# Designing a minibinder against a TraK domain-containing protein

How does a small protein grip a surface that mixes greasy side chains with a positive charge? That is the problem at this site on a TraK domain-containing protein from Arsenophonus nasoniae. One helix presents small nonpolar residues, a tryptophan and a lysine, with methionines nearby.

Target sequence: MNKLLFCLSFMLISTSIRAESLTVSPHSVVRLSVSNREPNVIAVMNDRIVEANSAAGKLADKKATDSGALIFTTEETTPFSLYIETEKGFGFTVNAIPVKKSQGINVSVMNAEAKADAVAQAWEK

Starting binder, 63 residues: SDDDIDYKTQEEFERRHPGRFRRFLRRLRAAGMPDVSEAEAWRDFRAARRADRERRRAARRAA

Co-folded model of the target and the binder:
């Protein structure tokens, strides 16, 4: 039986899942499964989150890191909206779907417009 | 021409064009995507190659 192979695959998958990125258009809505047991982290690449708002009581705790990432916890069991705005004026809504998992998310969001500009610049030479 | 080839894998492209993707990745990170993964950058690079081919073809049709 392939138990040893499954263990190796699990370690590789876990490593890949922890370093996720997501491209988001300004003013769009994205769906994210978030832990309701462990802290979750959302960062915006090359930017700083300065606003993170939900309906009252949906976030049990929230704080910003020195790098401008958002750390939050939630005790919700049903979906809720989280509005995020950055220092550079990038805004989007997360439709957070709480899951009963022991691993919080760690997501780095890329502004789709900034990404398109960076790709064009990198392509030229 | 080789510019028209859609390399499905990063490894195949890098074998044929040493350093080209690595230069793009370095520049992409410097241009505002410091945390972009190699896998995501590869998808962006392929898309940029495809868009460039389409632009060149459109330019020839307009000439």
């Amino acid at each position: 039986m392939n138990k040893l192979l499954f263990c190796l695959s699990f370690m590789l998958i876990s490593t890949s899942i922890r370093a996720e990125s997501l491209t988001v258009s300004p003013h769009s809505v994205v769906r994210l499964s978030v832990s309701n047991r462990e802290p979750n982290v959302i960062a915006v690449m090359n930017d700083r989150i300065v606003e993170a708002n939900s309906a009252a009581g949906k976030l049990a705790d929230k704080k910003a890191t020195d790098s401008g990432a958002l750390i939050f916890t939630t005790e919700e069991t049903t979906p809720f909206s989280l509005y995020i705005e950055t220092e550079k004026g990038f805004g989007f809504t997360v439709n957070a779907i709480p899951v009963k998992k022991s691993q919080g998310i760690n997501v780095s969001v890329m502004n789709a417009e900034a990404k398109a500009d960076a790709v064009a610049q990198a392509w030229e030479k | 021409s080789d510019d028209d080839i859609d390399y499905k894998t990063q490894e195949e492209f890098e074998r044929r064009h040493p350093g080209r993707f690595r230069r793009f990745l370095r520049r992409l990170r410097a241009a505002g995507m410091p945390d972009v993964s190699e896998a995501e950058a590869w998808r962006d690079f392929r898309a940029a190659r495809r868009a460039d081919r389409e632009r060149r073809r459109a330019a020839r049709r307009a000439a």

At the start, the binder's second helix lays F24, R27, L28 and A31 along the target helix, between A118 and W123. A loop carrying M33, P34 and D35 passes the target's M45. From the binder's third helix, E40 and D44 form salt bridges with the target's K115, while F45, A48, R49 and D52 gather around its W123.

All structures and outcomes here are predictions, with no binding measurements behind them. Each step changes the template, meaning the best design so far, and is compared with it.

1. Q: What do L28I in the second helix and P34I in the loop do? A: The modelled interaction gets weaker, and the template stays. L28 rests against the target's A118, V119 and A122, but I28 misses A122. I34 only grazes the target's M45, where proline sat snugly. The binder's F24 also loses the target's W123, and A31 loses Q121. Branching close to the backbone at 28, or losing proline's rigidity, may shift the fit.

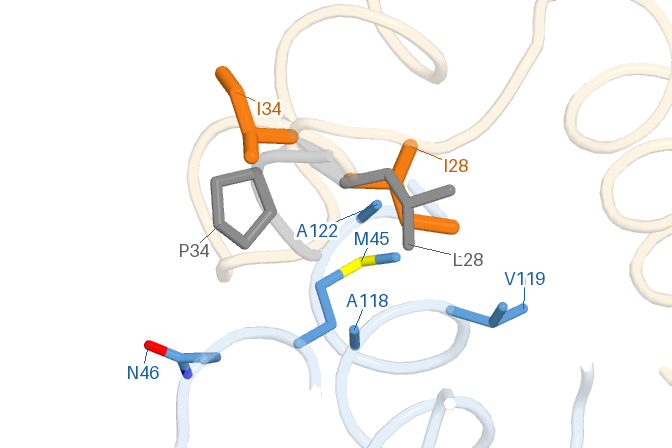
L28I and P34I near target M45, N46, A118, V119 and A122, with old side chains gray, new ones orange and target residues blue. In every panel, a dashed line is a polar contact in that particular model; the text follows the consensus of the predictions, so the two can differ.

2. Q: What about E40D and R49K, both in the third helix? A: The modelled interaction holds about level, so neither is kept. The shorter D40 gives up the salt bridge to the target's K115, while K49 lies against the target's W123 as arginine did. The binder's D44 still pairs with K115, which may cushion the loss.

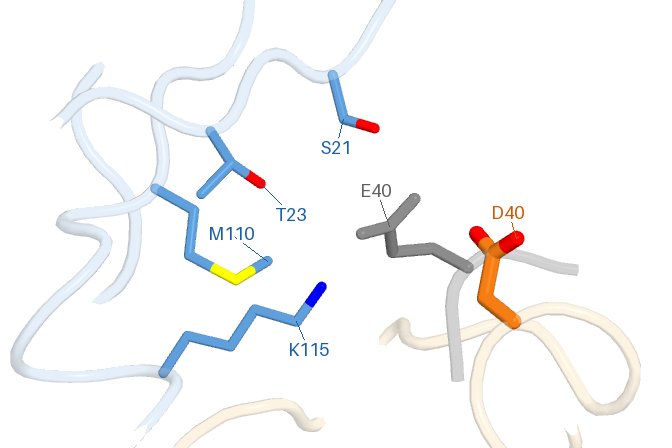
E40D with target S21, T23, M110 and K115.

3. Q: How does the design respond to R22G and R43E? A: Its modelled interaction is essentially unchanged, and the template stays. These positions, in the second and third helices, make no lasting contact with the target before or after. That probably explains why removing one side chain and reversing another's charge matters so little.

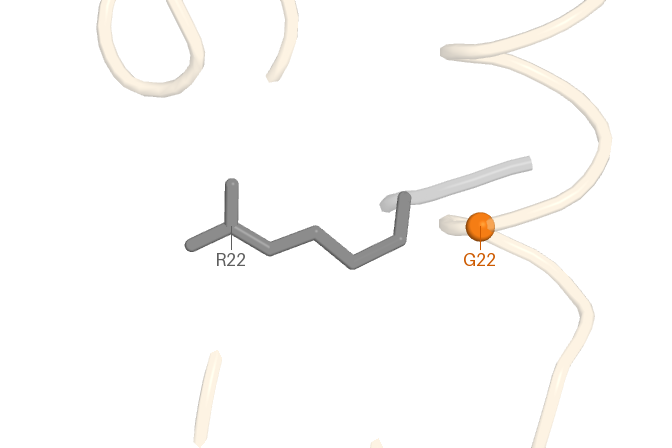
R22G, with no target residue close enough to draw.

4. Q: What follows from R27H in the second helix and G32L in the loop? A: The modelled interaction gets much weaker, and both are dropped. In the template, R27 leans on the target's A122 and G32 skims its M45 and N46. The variant cannot be placed reliably, so its contacts are unknown. Leucine may crowd a turn suited to glycine, though histidine's shorter reach could also matter.

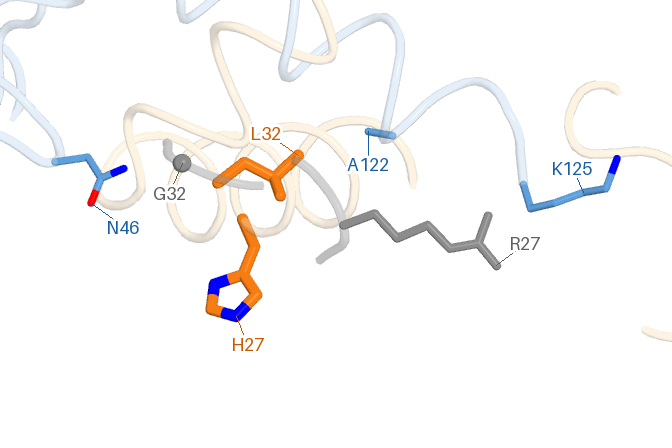
R27H and G32L overlaid on the template's pose, near target N46, A122 and K125.

5. Q: And A31M with G32I, where the second helix meets the loop? A: This pair leaves the modelled interaction far weaker and is discarded. A31 fits against the target's A118 and Q121, but the variant has no dependable bound position. Both changes add bulk at close quarters. G32 is the position shared with step 4, which suggests it needs to stay small, although neither step changes it alone.

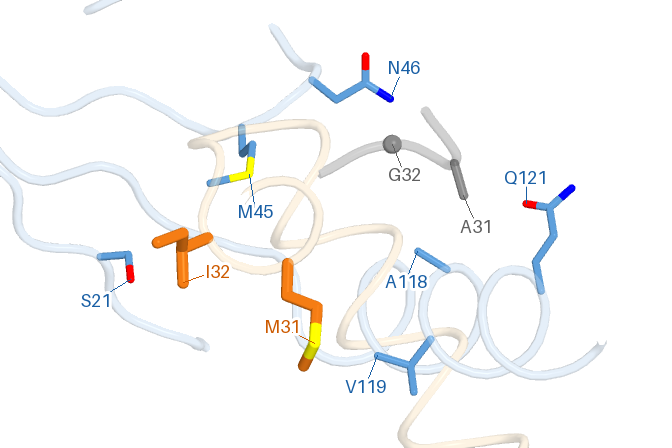
A31M and G32I overlaid on the template's pose, near target M45, N46, A118 and Q121.

6. Q: What comes of L28V in the second helix and D35L in the loop? A: A weaker modelled interaction, so the template stands. V28 still reaches the target's A118, V119 and A122. However, L35 loses aspartate's contact with the target's M45, and the binder's M33 also leaves that methionine. The loop may be displaced, or valine, branched like the isoleucine of step 1, may suit the helix less well than leucine.

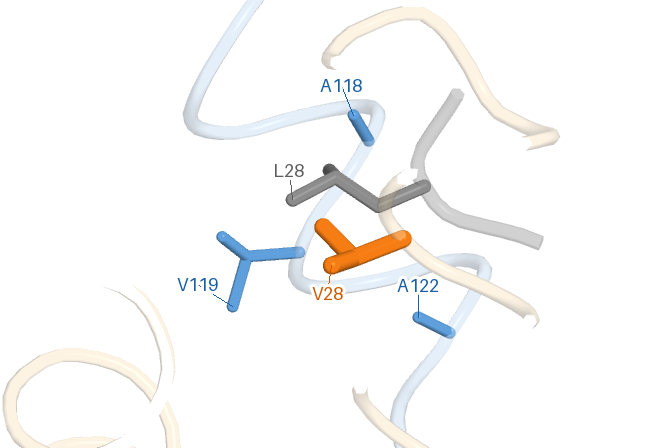
L28V with target A118, V119 and A122.

7. Q: What is the effect of R23F in the second helix and F45H in the third? A: The modelled interaction stays much the same, and neither is adopted. Position 23 remains clear of the target. H45 meets the target's W123 as phenylalanine did, plausibly because one flat ring can stand in for another. The binder's R27 adds a hydrogen bond to the backbone of the target's Q121, without evident benefit.

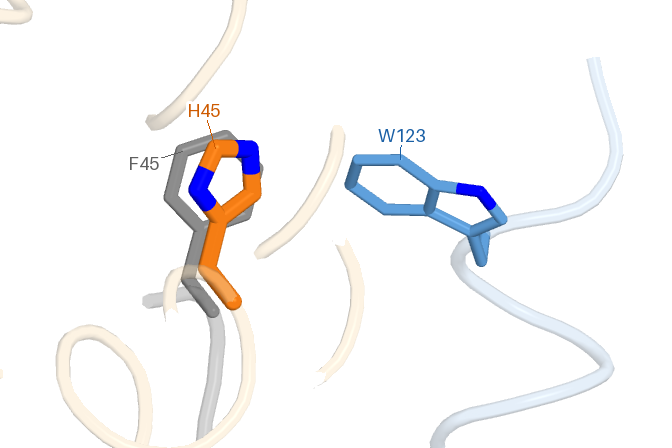
F45H beside target W123.

8. Q: What happens with V36I in the loop and D44I in the third helix? A: The modelled interaction gets stronger, and this variant becomes the template. I36 settles against the target's M45, which valine only brushed, and the binder's P34 gains the target's N46. I44 trades a salt bridge for nonpolar contact with the target's K115 and still meets V119. The binder's E40 loses its own bridge to K115, and F24 loses V119. Closer loop packing may outweigh these losses, but the two changes cannot be credited separately.

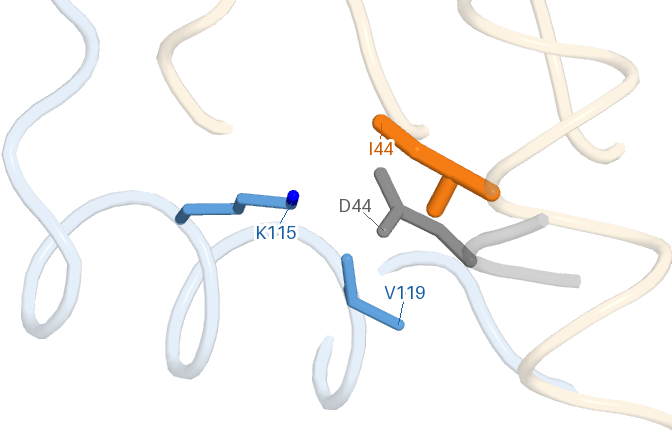
D44I with target K115 and V119.

9. Q: How do F45L and A48I, both in the third helix, fare? A: They make the modelled interaction much weaker and are not kept. L45 and I48 both touch the target's W123, and I48 also reaches its V119. Yet the binder's R49 and D52 come away from the tryptophan. Isoleucine may act as a wedge where alanine allowed a close approach, and losing the ring at 45 may contribute.

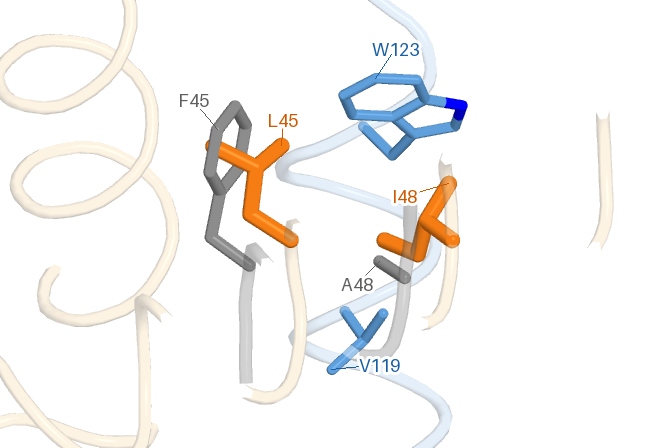
A48I and F45L with target V119 and W123.

10. Q: What do I36V in the loop and R49A in the third helix bring? A: Little difference in the modelled interaction, so the template keeps I36 and R49. V36 falls short of the target's M45, while A49 still touches its W123. Arginine's length and charge therefore seem dispensable here. The result also cautions against giving I36 all the credit for step 8.

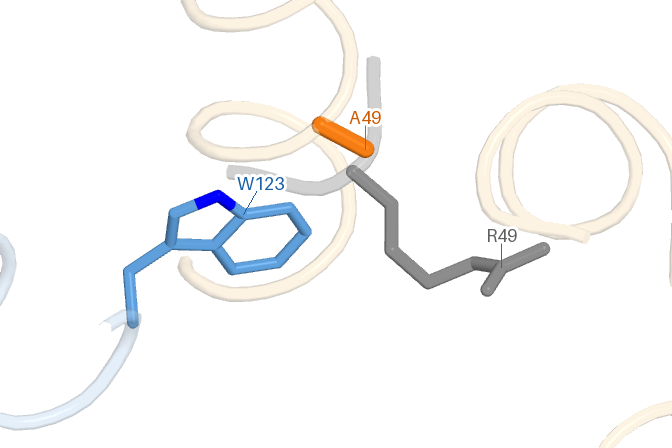
R49A beside target W123.

11. Q: What about R22E in the second helix with I44F in the third? A: The modelled interaction weakens, and the template remains. Position 22 stays away from the target. F44 lies against the target's K115 and V119, as isoleucine did, but the binder's M33 loses the target's M45. Since position 22 tolerated a change in step 3, the bulky ring is the likelier cause, perhaps by displacing the loop.

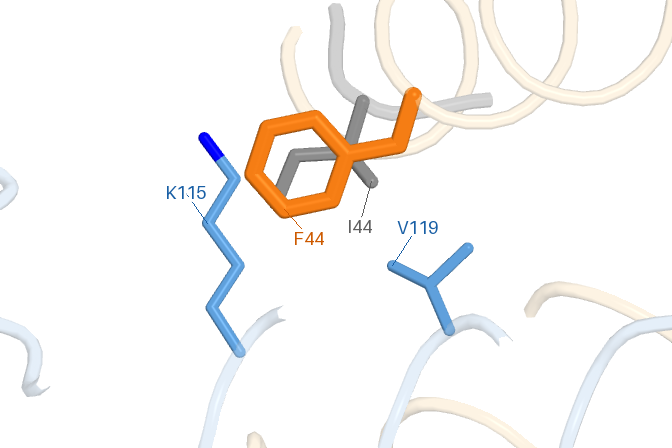
I44F with target K115 and V119.

12. Q: What results from D35G in the loop and I44D in the third helix? A: A stronger modelled interaction, and both changes enter the template. D44 restores the salt bridge to the target's K115 while staying against K115 and V119. G35 skims the target's M45, which D35 no longer reached in the previous template. The binder's F24 regains the target's V119, M33 gains A114 and P34 regains M45, though L28 loses A122. Glycine may let the loop settle while aspartate satisfies the lysine's charge.

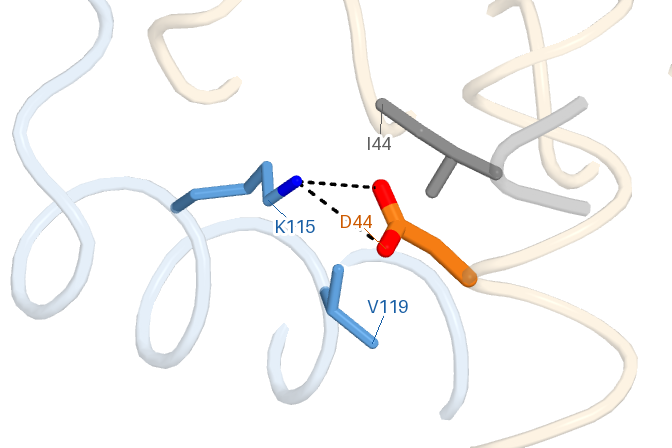
I44D with target K115 and V119.

13. Q: What do E12A in the first helix and D44F in the third do? A: The modelled interaction becomes far weaker, and both are set aside. Position 12 is off the interface either way. F44 touches the target's M110, K115 and V119 but cannot form a salt bridge. The binder's M33, P34 and I36 lose the target's A114, M45 and M110, respectively. L28 regains the target's A122 and R27 hydrogen-bonds to its E124 backbone, evidently too little to compensate. As in step 11, a ring at 44 seems to disturb the loop.

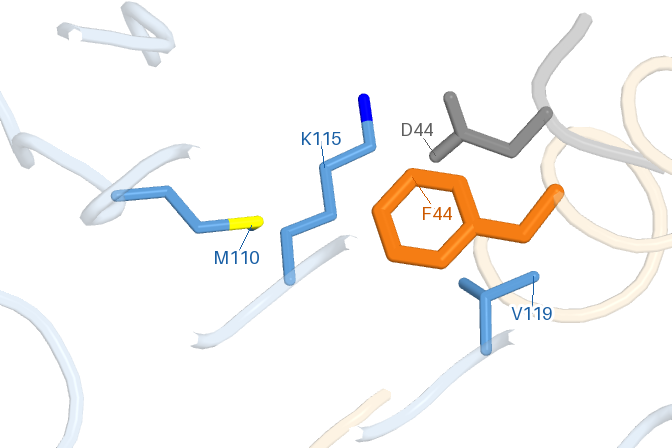
D44F with target M110, K115 and V119.

14. Q: How about M33F in the loop and D52E in the third helix? A: These weaken the modelled interaction, so the template stays. F33 keeps methionine's contacts with the target's M45, M110, A114 and K115 and adds A118. However, the binder's A31 loses the target's Q121, P34 loses M45, and E52 only grazes W123, where aspartate sat closely. A rigid ring may fit the loop's niche less well than flexible methionine, though the longer acid could share responsibility.

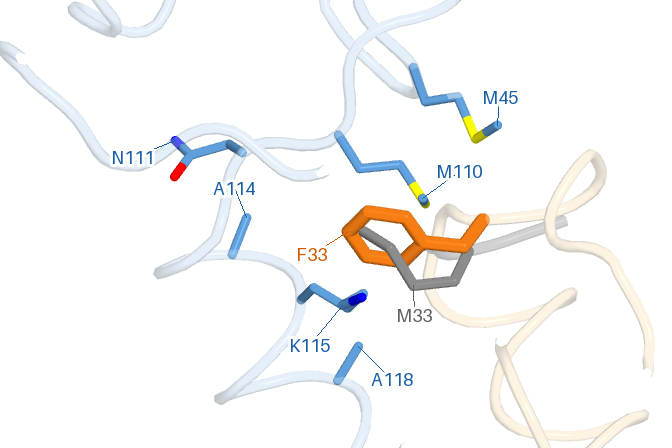
M33F among target M45, M110, A114, K115 and A118.

15. Q: What happens with the third-helix neighbors D44L and F45A? A: The modelled interaction gets much weaker, and neither carries forward. L44 keeps the target's V119 but loses K115 entirely, while A45 still touches W123. The binder's R20 now rests on the target's W123 and hydrogen-bonds to its backbone, and R27 bonds to the backbone of E124. Meanwhile, the binder's L28 and A31 leave the target's A118, and A31 leaves Q121. The binder appears to rock toward the tryptophan end of the site.

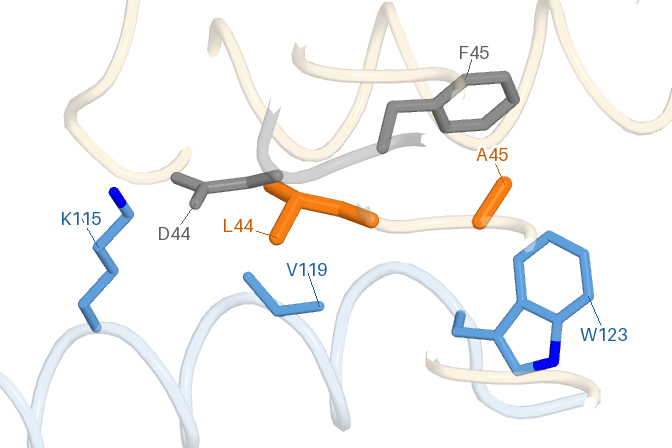
D44L and F45A with target K115, V119 and W123.

16. Q: What is the effect of F24L in the second helix and D52T in the third? A: A far weaker modelled interaction, leaving the template as it is. F24 spans the target's V119, A122 and W123, and D52 borders that tryptophan. No trustworthy arrangement emerges for the variant. Leucine may be unable to replace the ring's broad face, though threonine's part is unresolved.

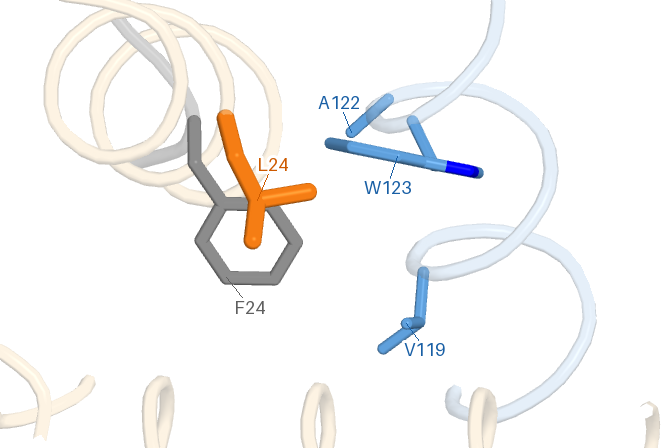
F24L with target V119, A122 and W123.

17. Q: What do F24M in the second helix and E40R in the third do? A: The modelled interaction weakens sharply, and both are dropped. Methionine removes the ring facing the target's V119, A122 and W123. In this template, E40 hydrogen-bonds to the target's T23, rests against M110 and forms a salt bridge with K115, which arginine would be expected to repel. The variant's placement is too uncertain to read contacts from, and either change could be responsible.

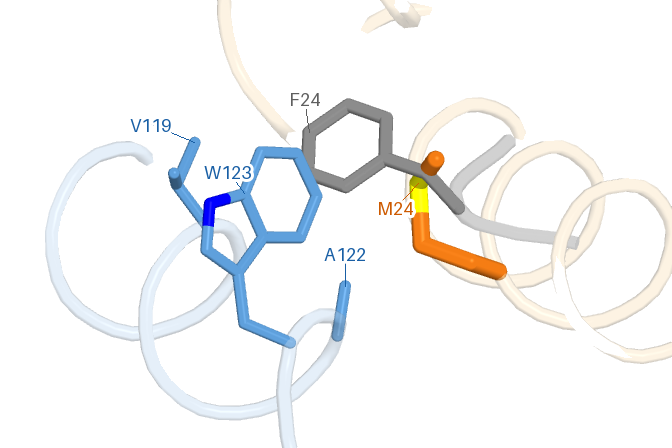
F24M with target V119, A122 and W123.

The best design overall comes from step 12. It differs from the start only by D35G and V36I, since position 44 returns to aspartate. Its modelled interaction is much stronger than the starting design's, and its interface is predicted with confidence.

Final binder: SDDDIDYKTQEEFERRHPGRFRRFLRRLRAAGMPGISEAEAWRDFRAARRADRERRRAARRAA

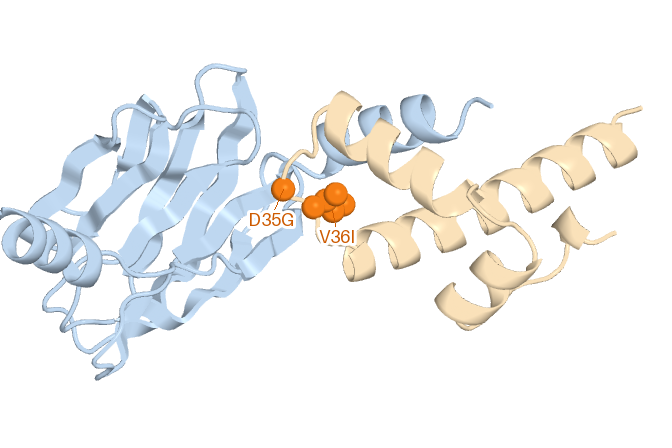
The whole final complex, with the target pale blue, the binder pale orange and side chains that differ from the start as orange spheres.

What does this target want from a binder? Because the changes come in pairs, preferences at single positions remain inferences. Along the target helix, the predictions favor an aromatic F24, leucine at 28 and a small A31. Around the target's W123, they favor a ring at binder position 45, phenylalanine or histidine, with a small A48 and a short D52. Position 49 tolerates arginine, lysine or alanine.

In the loop beside the target's M45 and M110, the predictions favor G32, flexible M33, P34 and G35, with a less certain preference for I36. Facing the target's K115, they favor the acids E40 and D44, although isoleucine at 44 also appears in an improved design.

The predictions argue against added bulk at binder positions 31, 32 and 48, rings at 33 or 44, losing the ring at 24, and positive charge at 40.